The target is a bacterial protein containing a DUF3800 domain. Its binding site is a patch of short helical stretches and the loops beside them, and the binder is a nanobody of 114 residues. Every structure and effect described here is a prediction, and none rests on a binding measurement.

Target sequence: MYLVYCDESGDDGYPYYSSELFVLTSIYMHDLSWKQNYDKMVNFRRKLKRDYGFPIKLEFHTKAFLTDKKPYRQFNWTENEKKQILYDLFNFIASLDIKIINTIINKKKIISPDYRVLETAVTYGTQRIENDLNQYCDKCVYDNICSECNFLIITDEGRIGKMRKVTRKIQKINYIPSKYGNPYHKEVKRIIEDLLPKNSKESYFLQVSDAIAYIVYLHVLINFNKGKLPNRVANKININDIANLLGIIRNRINFKAGPQNEFGLVIYPR

Starting nanobody: QVQLVESGGGLVQAEGSLRLSCLVSGDVTLNHVLGWYRQAPGKQREFVARINARDTTFYADSVRGRFTISKDNSKKTLYLQMGSLQPEDTAVYYCRLTLEELYWGQGTQVTVSS

In silico complex, binder last:
């Protein structure tokens, strides 16, 4: 069975919104890899404490860290130290036995005034996970009793109500674009249970999804929407650093989800 | 209870040298991040030097090459050797220990006369 940790960057509002983009990042792992990944995470947090004084119990909230919010600013890390911490984080993410899917809704490209940002992101994200995991059911003799392609979704508490409503809807019916241009419906049947809430302060893997989501947000903002880095972020990392960070985790990205771009991004609308 | 006490401050002439000490007491080792910070009159507290648990050192650009941070684990003491002192180095100097919380000393005054 697979465990999926998802988190977001940007607001899900439309047509009124504060962010041009909504990013839904999912990391997923086989349950047999969970303990090994967790032990790697514990060792990484010990490294951050040893090298930079980053407290083990302090949540790594990447946007707040890069924009010098409390509690991060009290540590007086130099701008180069913050850049190096971020690189160490992405090198660590690349060491995990995980797969990554990034689904992006670009609100500047939306035409319909009733576009459902959250529903669209969750639908395409979960659909891509199920499509990837179905290959493991093809290796099982008893497909109806095979658990190798099933997955649980864990998400932050702050959006759980909306996420559950959307996920329950898509578990019965999904809309899958054909490679030949004719869409068809496919039931999403591999999700087990309702979405499980977890406090991101207590979940290292939600913090990993948070980090990836924010860097993907910045990448798409700059390269697809001609946007600018926030001033506080630009003091620490530049456009090349963002590409380098995504390049570090490239081998963990499920490129079948978004095969036509450099980082396998699933961007909608086209 | 963790306590930090600075000593070794005072008045020194420009181009002079001074060594600050910070005694760390309580149930704690020096296998953590420790540092020196300073606050000049009318200014915000600023980073001076840091030493991590692997004895790697970091310096503010304004003091690089002039100041040296070190520690003695057996004496539970952090040091700041300050050389080529200038009037701009005049400040209250604080040591800091980073655990799950930040622990500060009371500070020691350094005054550099021209």
């Amino acid at each position: 069975m697979y465990l999926v940790y998802c988190d977001e960057s940007g607001d899900d509002g439309y047509p009124y919104y504060s962010s041009e983009l909504f990013v839904l990042t999912s990391i997923y792992m086989h349950d047999l890899s969970w303990k090994q990944n967790y032990d790697k995470m514990v060792n990484f947090r010990r490294k951050l404490k040893r090298d930079y004084g980053f407290p083990i119990k302090l949540e790594f909230h990447t946007k707040a860290f890069l924009t010098d919010k409390k509690p991060y600013r009290q540590f007086n890390w130099t701008e180069n130290e913050k850049k190096q911490i971020l690189y160490d984080l992405f090198n660590f993410i690349a060491s995990l036995d995980i797969k990554i899917i990034n689904t992006i809704i670009n609100k500047k490209k939306i035409i319909s005034p009733d576009y459902r940002v959250l529903e669209t992101a969750v639908t395409y994200g979960t659909q891509r996970i199920e499509n990837d995991l179905n290959q493991y059911c093809d290796k099982c003799v008893y497909d109806n009793i095979c658990s190798e392609c099933n997955f649980l979704i864990i998400t932050d508490e702050g959006r759980i109500g909306k996420m559950r409503k959307v996920t329950r809807k898509i578990q019965k019916i999904n809309y899958i674009p054909s490679k030949y241009g004719n869409p068809y419906h496919k039931e999403v049947k591999r999700i087990i249970e309702d979405l499980l809430p977890k406090n991101s302060k207590e979940s290292y893997f939600l913090q990993v999804s948070d980090a990836i989501a924010y860097i993907v947000y910045l990448h798409v903002l700059i390269n697809f929407n001609k946007g600018k880095l926030p001033n506080r972020v630009a003091n620490k990392i530049n456009i090349n650093d963002i590409a380098n960070l995504l390049g570090i985790i490239r081998n963990r990205i499920n490129f079948k989800a978004g095969p036509q771009n450099e980082f396998g991004l699933v961007i909608y609308p086209r | 209870q963790v306590q930090l006490v600075e000593s070794g401050g005072g008045l020194v002439q420009a181009e002079g040298s001074l060594r600050l000490s910070c005694l760390v007491s309580g149930d704690v080792t020096l296998n953590h991040v420790l540092g020196w910070y300073r606050q000049a009159p009318g200014k915000q507290r600023e980073f001076v030097a840091r030493i991590n648990a692997r004895d790697t050192t970091f310096y503010a650009d304004s003091v690089r090459g002039r100041f040296t941070i070190s520690k003695d684990n057996s004496k539970k003491t952090l040091y700041l050797q300050m050389g080529s002192l200038q009037p701009e180095d005049t400040a209250v100097y604080y040591c800091r220990l980073t655990l799950e919380e930040l622990y500060w000393g009371q500070g020691t005054q350094v005054t550099v006369s021209s």

Numbering runs sequentially along each chain and follows no antibody scheme. On the target, a helix carrying K49 to Y52 leads into a loop from G53 to L58, and a second stretch supplies Q74 to T78 and E81. The nanobody meets this surface with its three variable loops, CDR1 to CDR3, and some framework residues. All mutations are in the binder. Each mutant is made from, and compared with, the best design so far, called the working design.

Introducing R96N into CDR3 lowers the predicted affinity for the target. R96 hydrogen bonds to target N76 and to the backbone of Q74 and F75, whereas N96 holds no lasting contact. Asparagine can donate hydrogen bonds too, but it is probably too short to reach these partners. R96 stays.

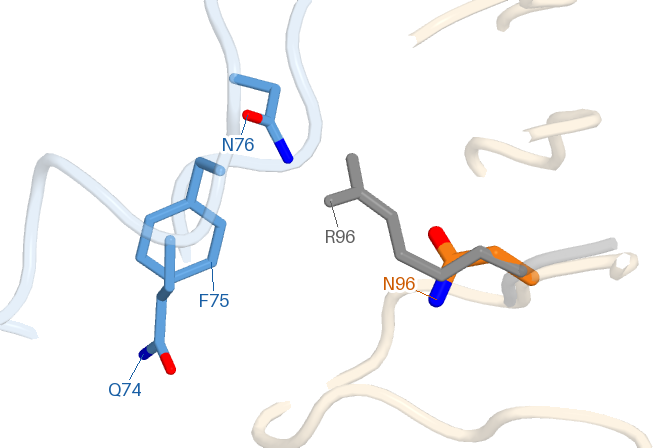
R96N beside target Q74, F75 and N76, with the old side chain in gray, the new one in orange and target residues in blue. Each close-up shows one of several predicted models, with close polar atoms joined by dashes; the discussion ignores those that don't recur across predictions.

The affinity of the E100D mutant is estimated to be lower than that of the working design. E100, in CDR3, forms a salt bridge with target K49, rests against P55 and K57, and hydrogen bonds to the backbone of I56 and K57. Aspartate, one methylene shorter, keeps only the salt bridge. Charge alone does not seem to suffice in this pose, and E100 is retained.

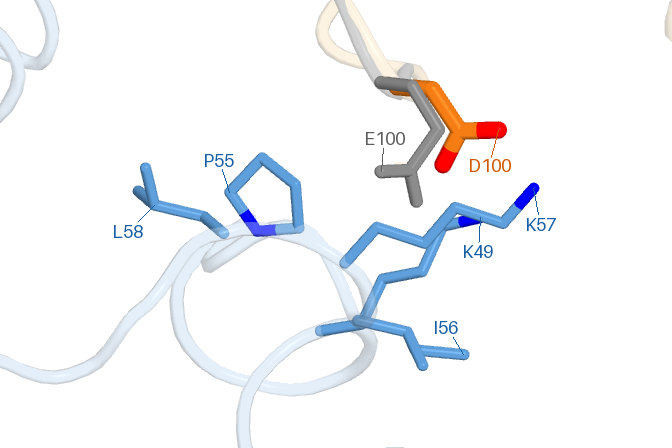
E100D with target K49 and the loop from P55 to L58.

A53G in CDR2 is expected to leave affinity about the same. Alanine lies against target R50, and the two share a backbone hydrogen bond. Glycine gives up the packing but keeps the bond, which needs no side chain. The methyl group apparently adds little, and with nothing gained, A53 remains.

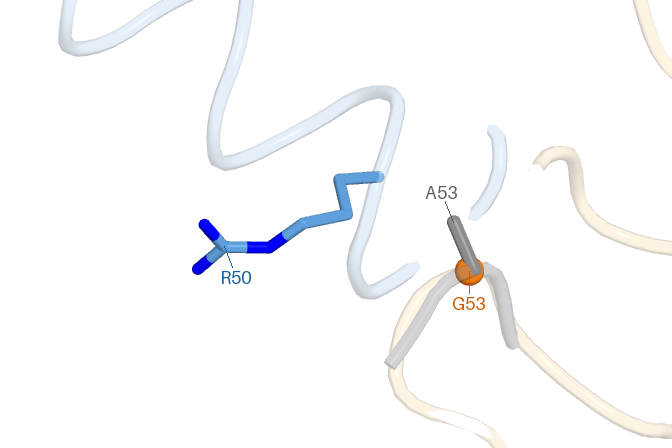
A53G next to target R50.

Per the model, F58R in CDR2 probably enhances recognition of the target. Phenylalanine only grazes target D51 and E81, while arginine settles against E81. With two acidic residues nearby, a flexible, positively charged side chain is plausibly a better match than an aromatic ring. F58R enters the working design.

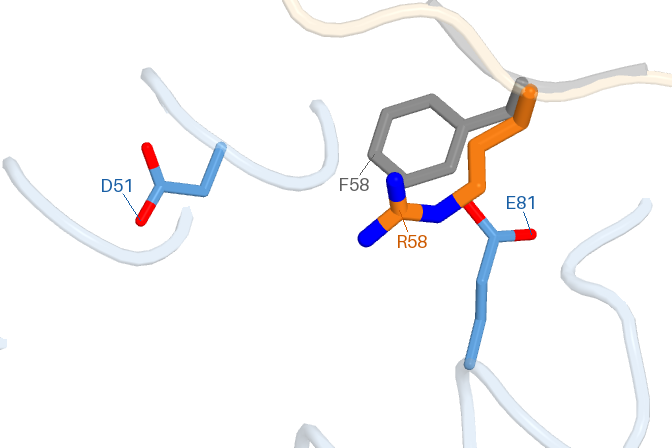
F58R with target D51 and E81.

With V33Q in CDR1, predicted affinity worsens sharply. Valine sits against target Y52 and G53, where the helix gives way to the loop. Glutamine still touches G53 and hydrogen bonds to the backbone of Y52, but CDR3 suffers: T98 loses target F75, and E100 loses its salt bridge with K49 and its packing on I56. The longer, polar side chain may unsettle the fit of the neighboring loop, a cost that the new hydrogen bond does not repay. The mutation is dropped.

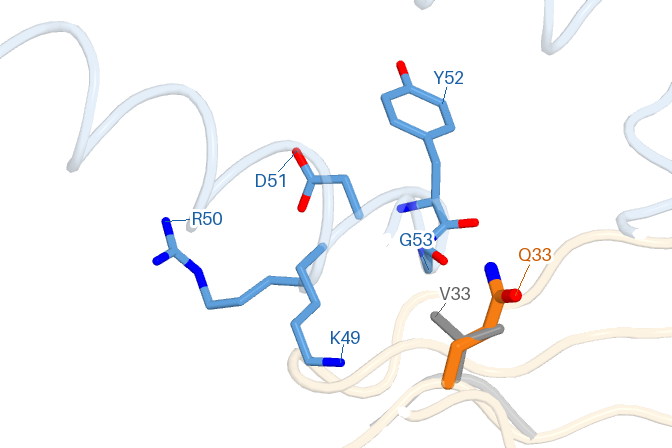
V33Q beside target residues K49 to G53.

Computed affinity after V33S falls far below that of the working design. The mutant has no reliable pose, so there are no new contacts to compare with valine's packing on target Y52 and G53. Since a smaller and a larger polar residue both fare badly, the likely requirement is a compact, nonpolar side chain. V33 stays.

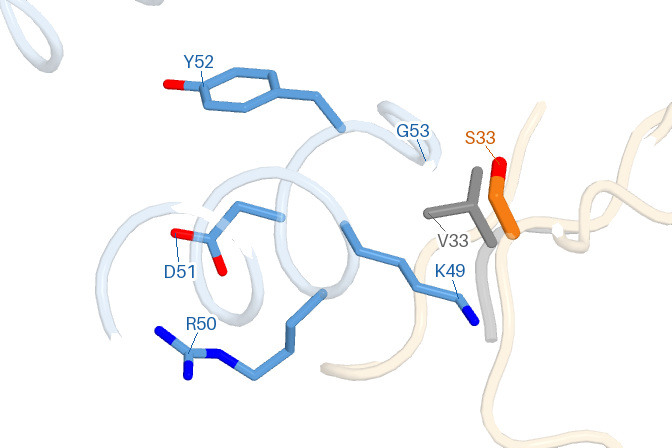
V33S beside target residues K49 to G53.

Introducing E100G greatly lowers the predicted affinity. In the working design, glutamate pairs with target K49, lies along P55, I56 and K57, and bonds to that loop's backbone. The glycine mutant cannot be placed on the target with confidence. Removing the side chain takes away both charge and packing, and may also make CDR3 floppier, so E100 is kept.

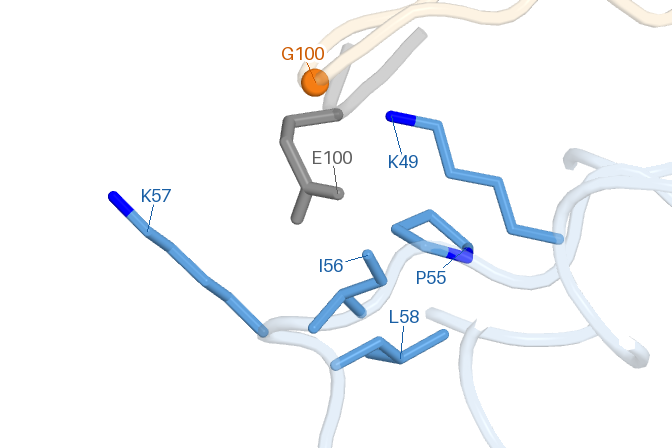
E100G laid onto the earlier design's pose, with target K49 and P55 to L58.

The E100D mutant, now made with R58 present, is again estimated to bind less well than the working design. This time aspartate merely brushes target K49, P55 and I56, without glutamate's salt bridge or backbone hydrogen bonds. Glutamate's extra length appears to matter here, letting it engage the lysine and the loop at once. The mutation is not adopted.

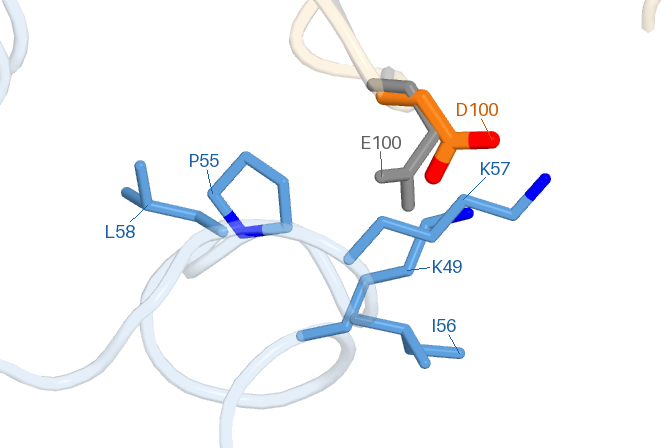
E100D with target K49 and P55 to L58.

E101Y in CDR3 is expected to raise affinity. E101 has no steady partner, but tyrosine packs against target K57, and an aromatic ring is a good surface for lysine's long side chain.

The interface also shifts elsewhere. Binder H32 gains a hydrogen bond to target K49, F47 comes against N76, and R58 reaches T78. Meanwhile, binder Y37 stops packing on N76, R54 stops packing on target R50, and R96 loses its bond to the F75 backbone. The benefit may come from this resettling as well as from the ring itself. E101Y joins F58R in the working design.

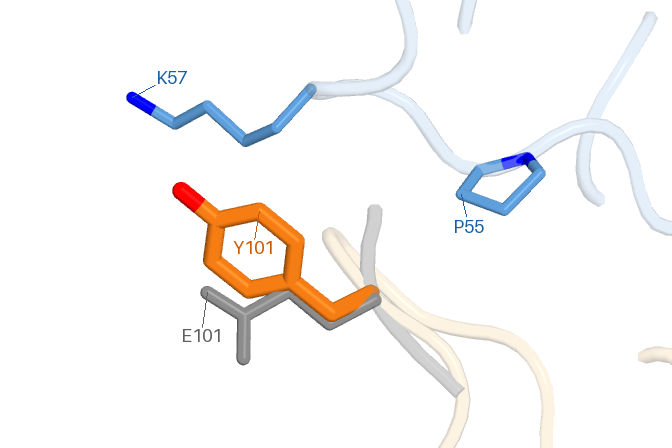
E101Y with target P55 and K57, the old binder laid onto the new pose.

Per the model, V28T in CDR1 probably leaves recognition of the target intact. Neither valine nor the similarly shaped threonine makes a lasting contact, so exchanging a methyl for a hydroxyl has little to act on. The working design keeps V28.

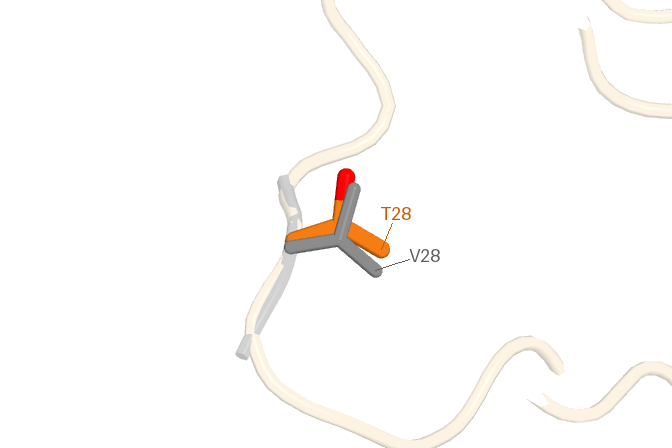
V28T, with no target residue close enough to be drawn.

With L99Y in CDR3, predicted affinity drops steeply. L99 shares a backbone hydrogen bond with target I56. The tyrosine mutant loses it and only skims K49, P55 and I56. A side chain can matter even when the contact runs through the backbone: the bulkier ring probably keeps the two main chains from lining up. L99 is retained.

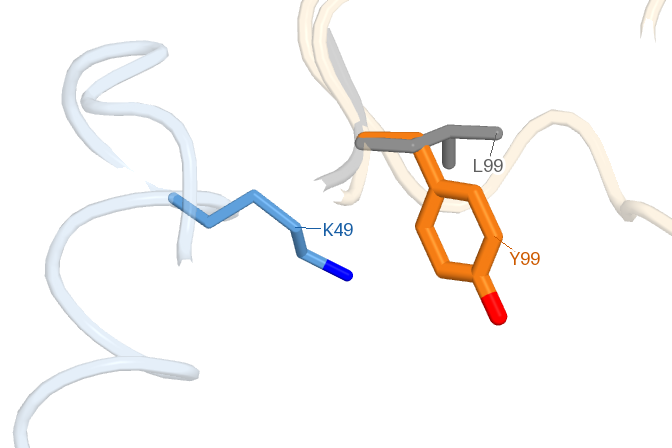
L99Y near target K49.

Following H32N in CDR1, computed affinity increases relative to the working design. Histidine and asparagine both hydrogen bond to target K49, so the contacts do not explain the gain. Possibly the smaller, neutral amide presents its acceptor to lysine more comfortably. H32N is carried forward with F58R and E101Y.

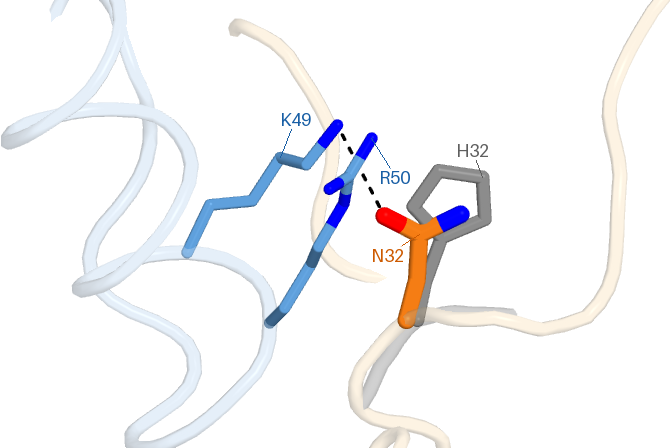
H32N with target K49 and R50.

Introducing Y101R lowers the predicted affinity by a wide margin. Tyrosine lies against target K57, while the arginine mutant yields no trustworthy pose. A reasonable inference is that it both removes the ring and puts a positive charge beside a lysine. Tyrosine outperforms the acidic and the basic residue tried here, and it stays.

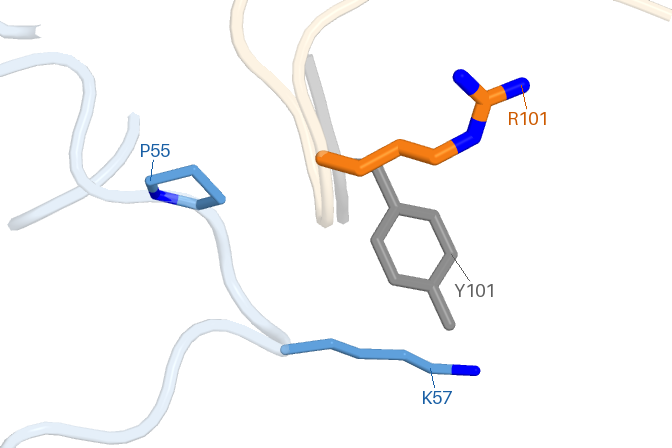
Y101R laid onto the earlier design's pose, with target P55 and K57.

The affinity of E100D, made with Y101 and N32 in place, is estimated to be close to that of the working design. By now E100 has no salt bridge with target K49, which hydrogen bonds to binder N32. Glutamate simply packs on K57 and shares a backbone hydrogen bond with it. Aspartate loses the packing but keeps the bond and the charge.

A mutation that was costly earlier is thus tolerated, probably because this pose no longer depends on glutamate's reach. It brings no gain, so E100 remains.

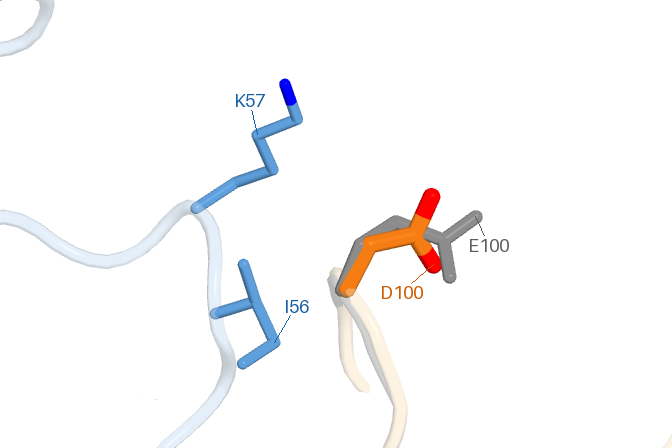
E100D with target I56 and K57.

E100W is expected to lower affinity. Tryptophan preserves glutamate's contacts with target K57 and adds both packing and a backbone hydrogen bond with I56. The richer contacts do not account for the decline. The missing negative charge may, since K49 and K57 make this part of the target positive. The mutation is set aside.

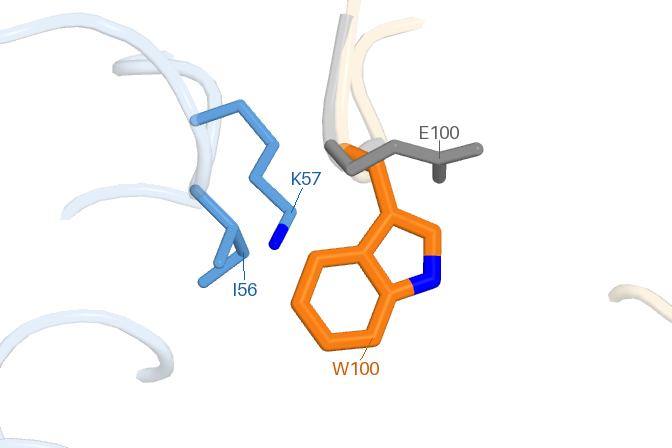
E100W with target I56 and K57.

Per the model, E100Y probably impairs recognition of the target. Tyrosine keeps the backbone bond and packing with target K57 and also leans on I56. As with tryptophan, added aromatic surface seems not to make up for the lost carboxylate, although bulk could also contribute. E100 is kept.

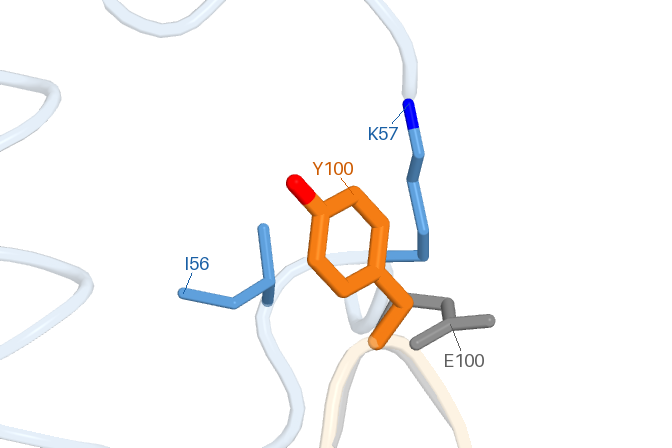
E100Y with target I56 and K57.

With E100Q, predicted affinity worsens. Glutamine holds the backbone bond to target K57 but packs on I56 in place of K57. Because it is nearly the same size as glutamate, it helps separate charge from bulk. In this background aspartate is tolerated and every neutral replacement does worse, which suggests that negative charge is useful even without a steady salt bridge. E100 stays.

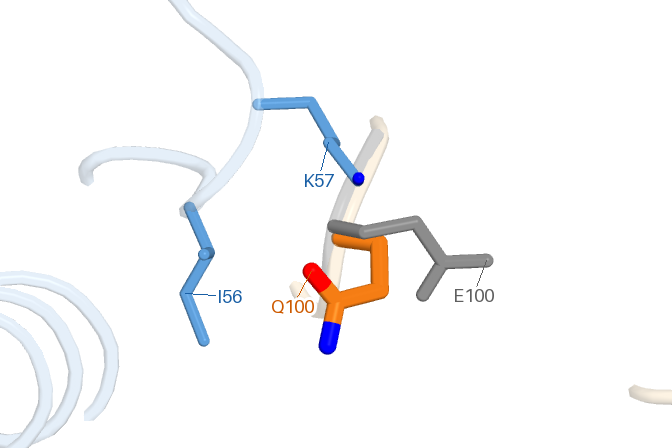
E100Q with target I56 and K57.

The best design overall is H32N+F58R+E101Y. It is predicted to bind far better than the starting nanobody, and its interface is modelled with confidence.

Final sequence: QVQLVESGGGLVQAEGSLRLSCLVSGDVTLNNVLGWYRQAPGKQREFVARINARDTTRYADSVRGRFTISKDNSKKTLYLQMGSLQPEDTAVYYCRLTLEYLYWGQGTQVTVSS

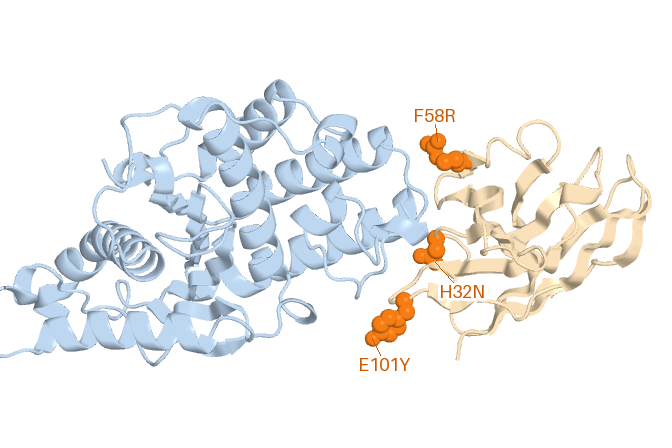
The whole final complex, with the target in pale blue, the binder in pale orange and the side chains that differ from the start as orange spheres.

Against this target, the predictions favor a CDR3 that runs closely along the loop from G53 to K57. Binder L99 and E100 pair with the backbone of target I56 and K57, with T98 and L102 packing nearby. Position 99 does better with leucine than with bulky tyrosine. Position 100 favors an acid, with glutamate the safer choice across backgrounds, and position 101 favors tyrosine against target K57. In CDR1, the preferred residues are a compact, nonpolar valine at 33, against target Y52 and G53, and asparagine at 32, bonding to K49.

The acidic part of the site favors positive partners. In the final model, binder R58 and R50 form salt bridges with target E81, and binder R54 forms one with D51, though only position 58 was varied among these. The long R96 is favored for reaching the backbone of target Q74. Binder positions 28 and 53 tolerate the small changes tried. The predictions argue against polar residues at 33, a short side chain at 96, a large ring at 99, loss of the acid at 100, and a positive charge at 101.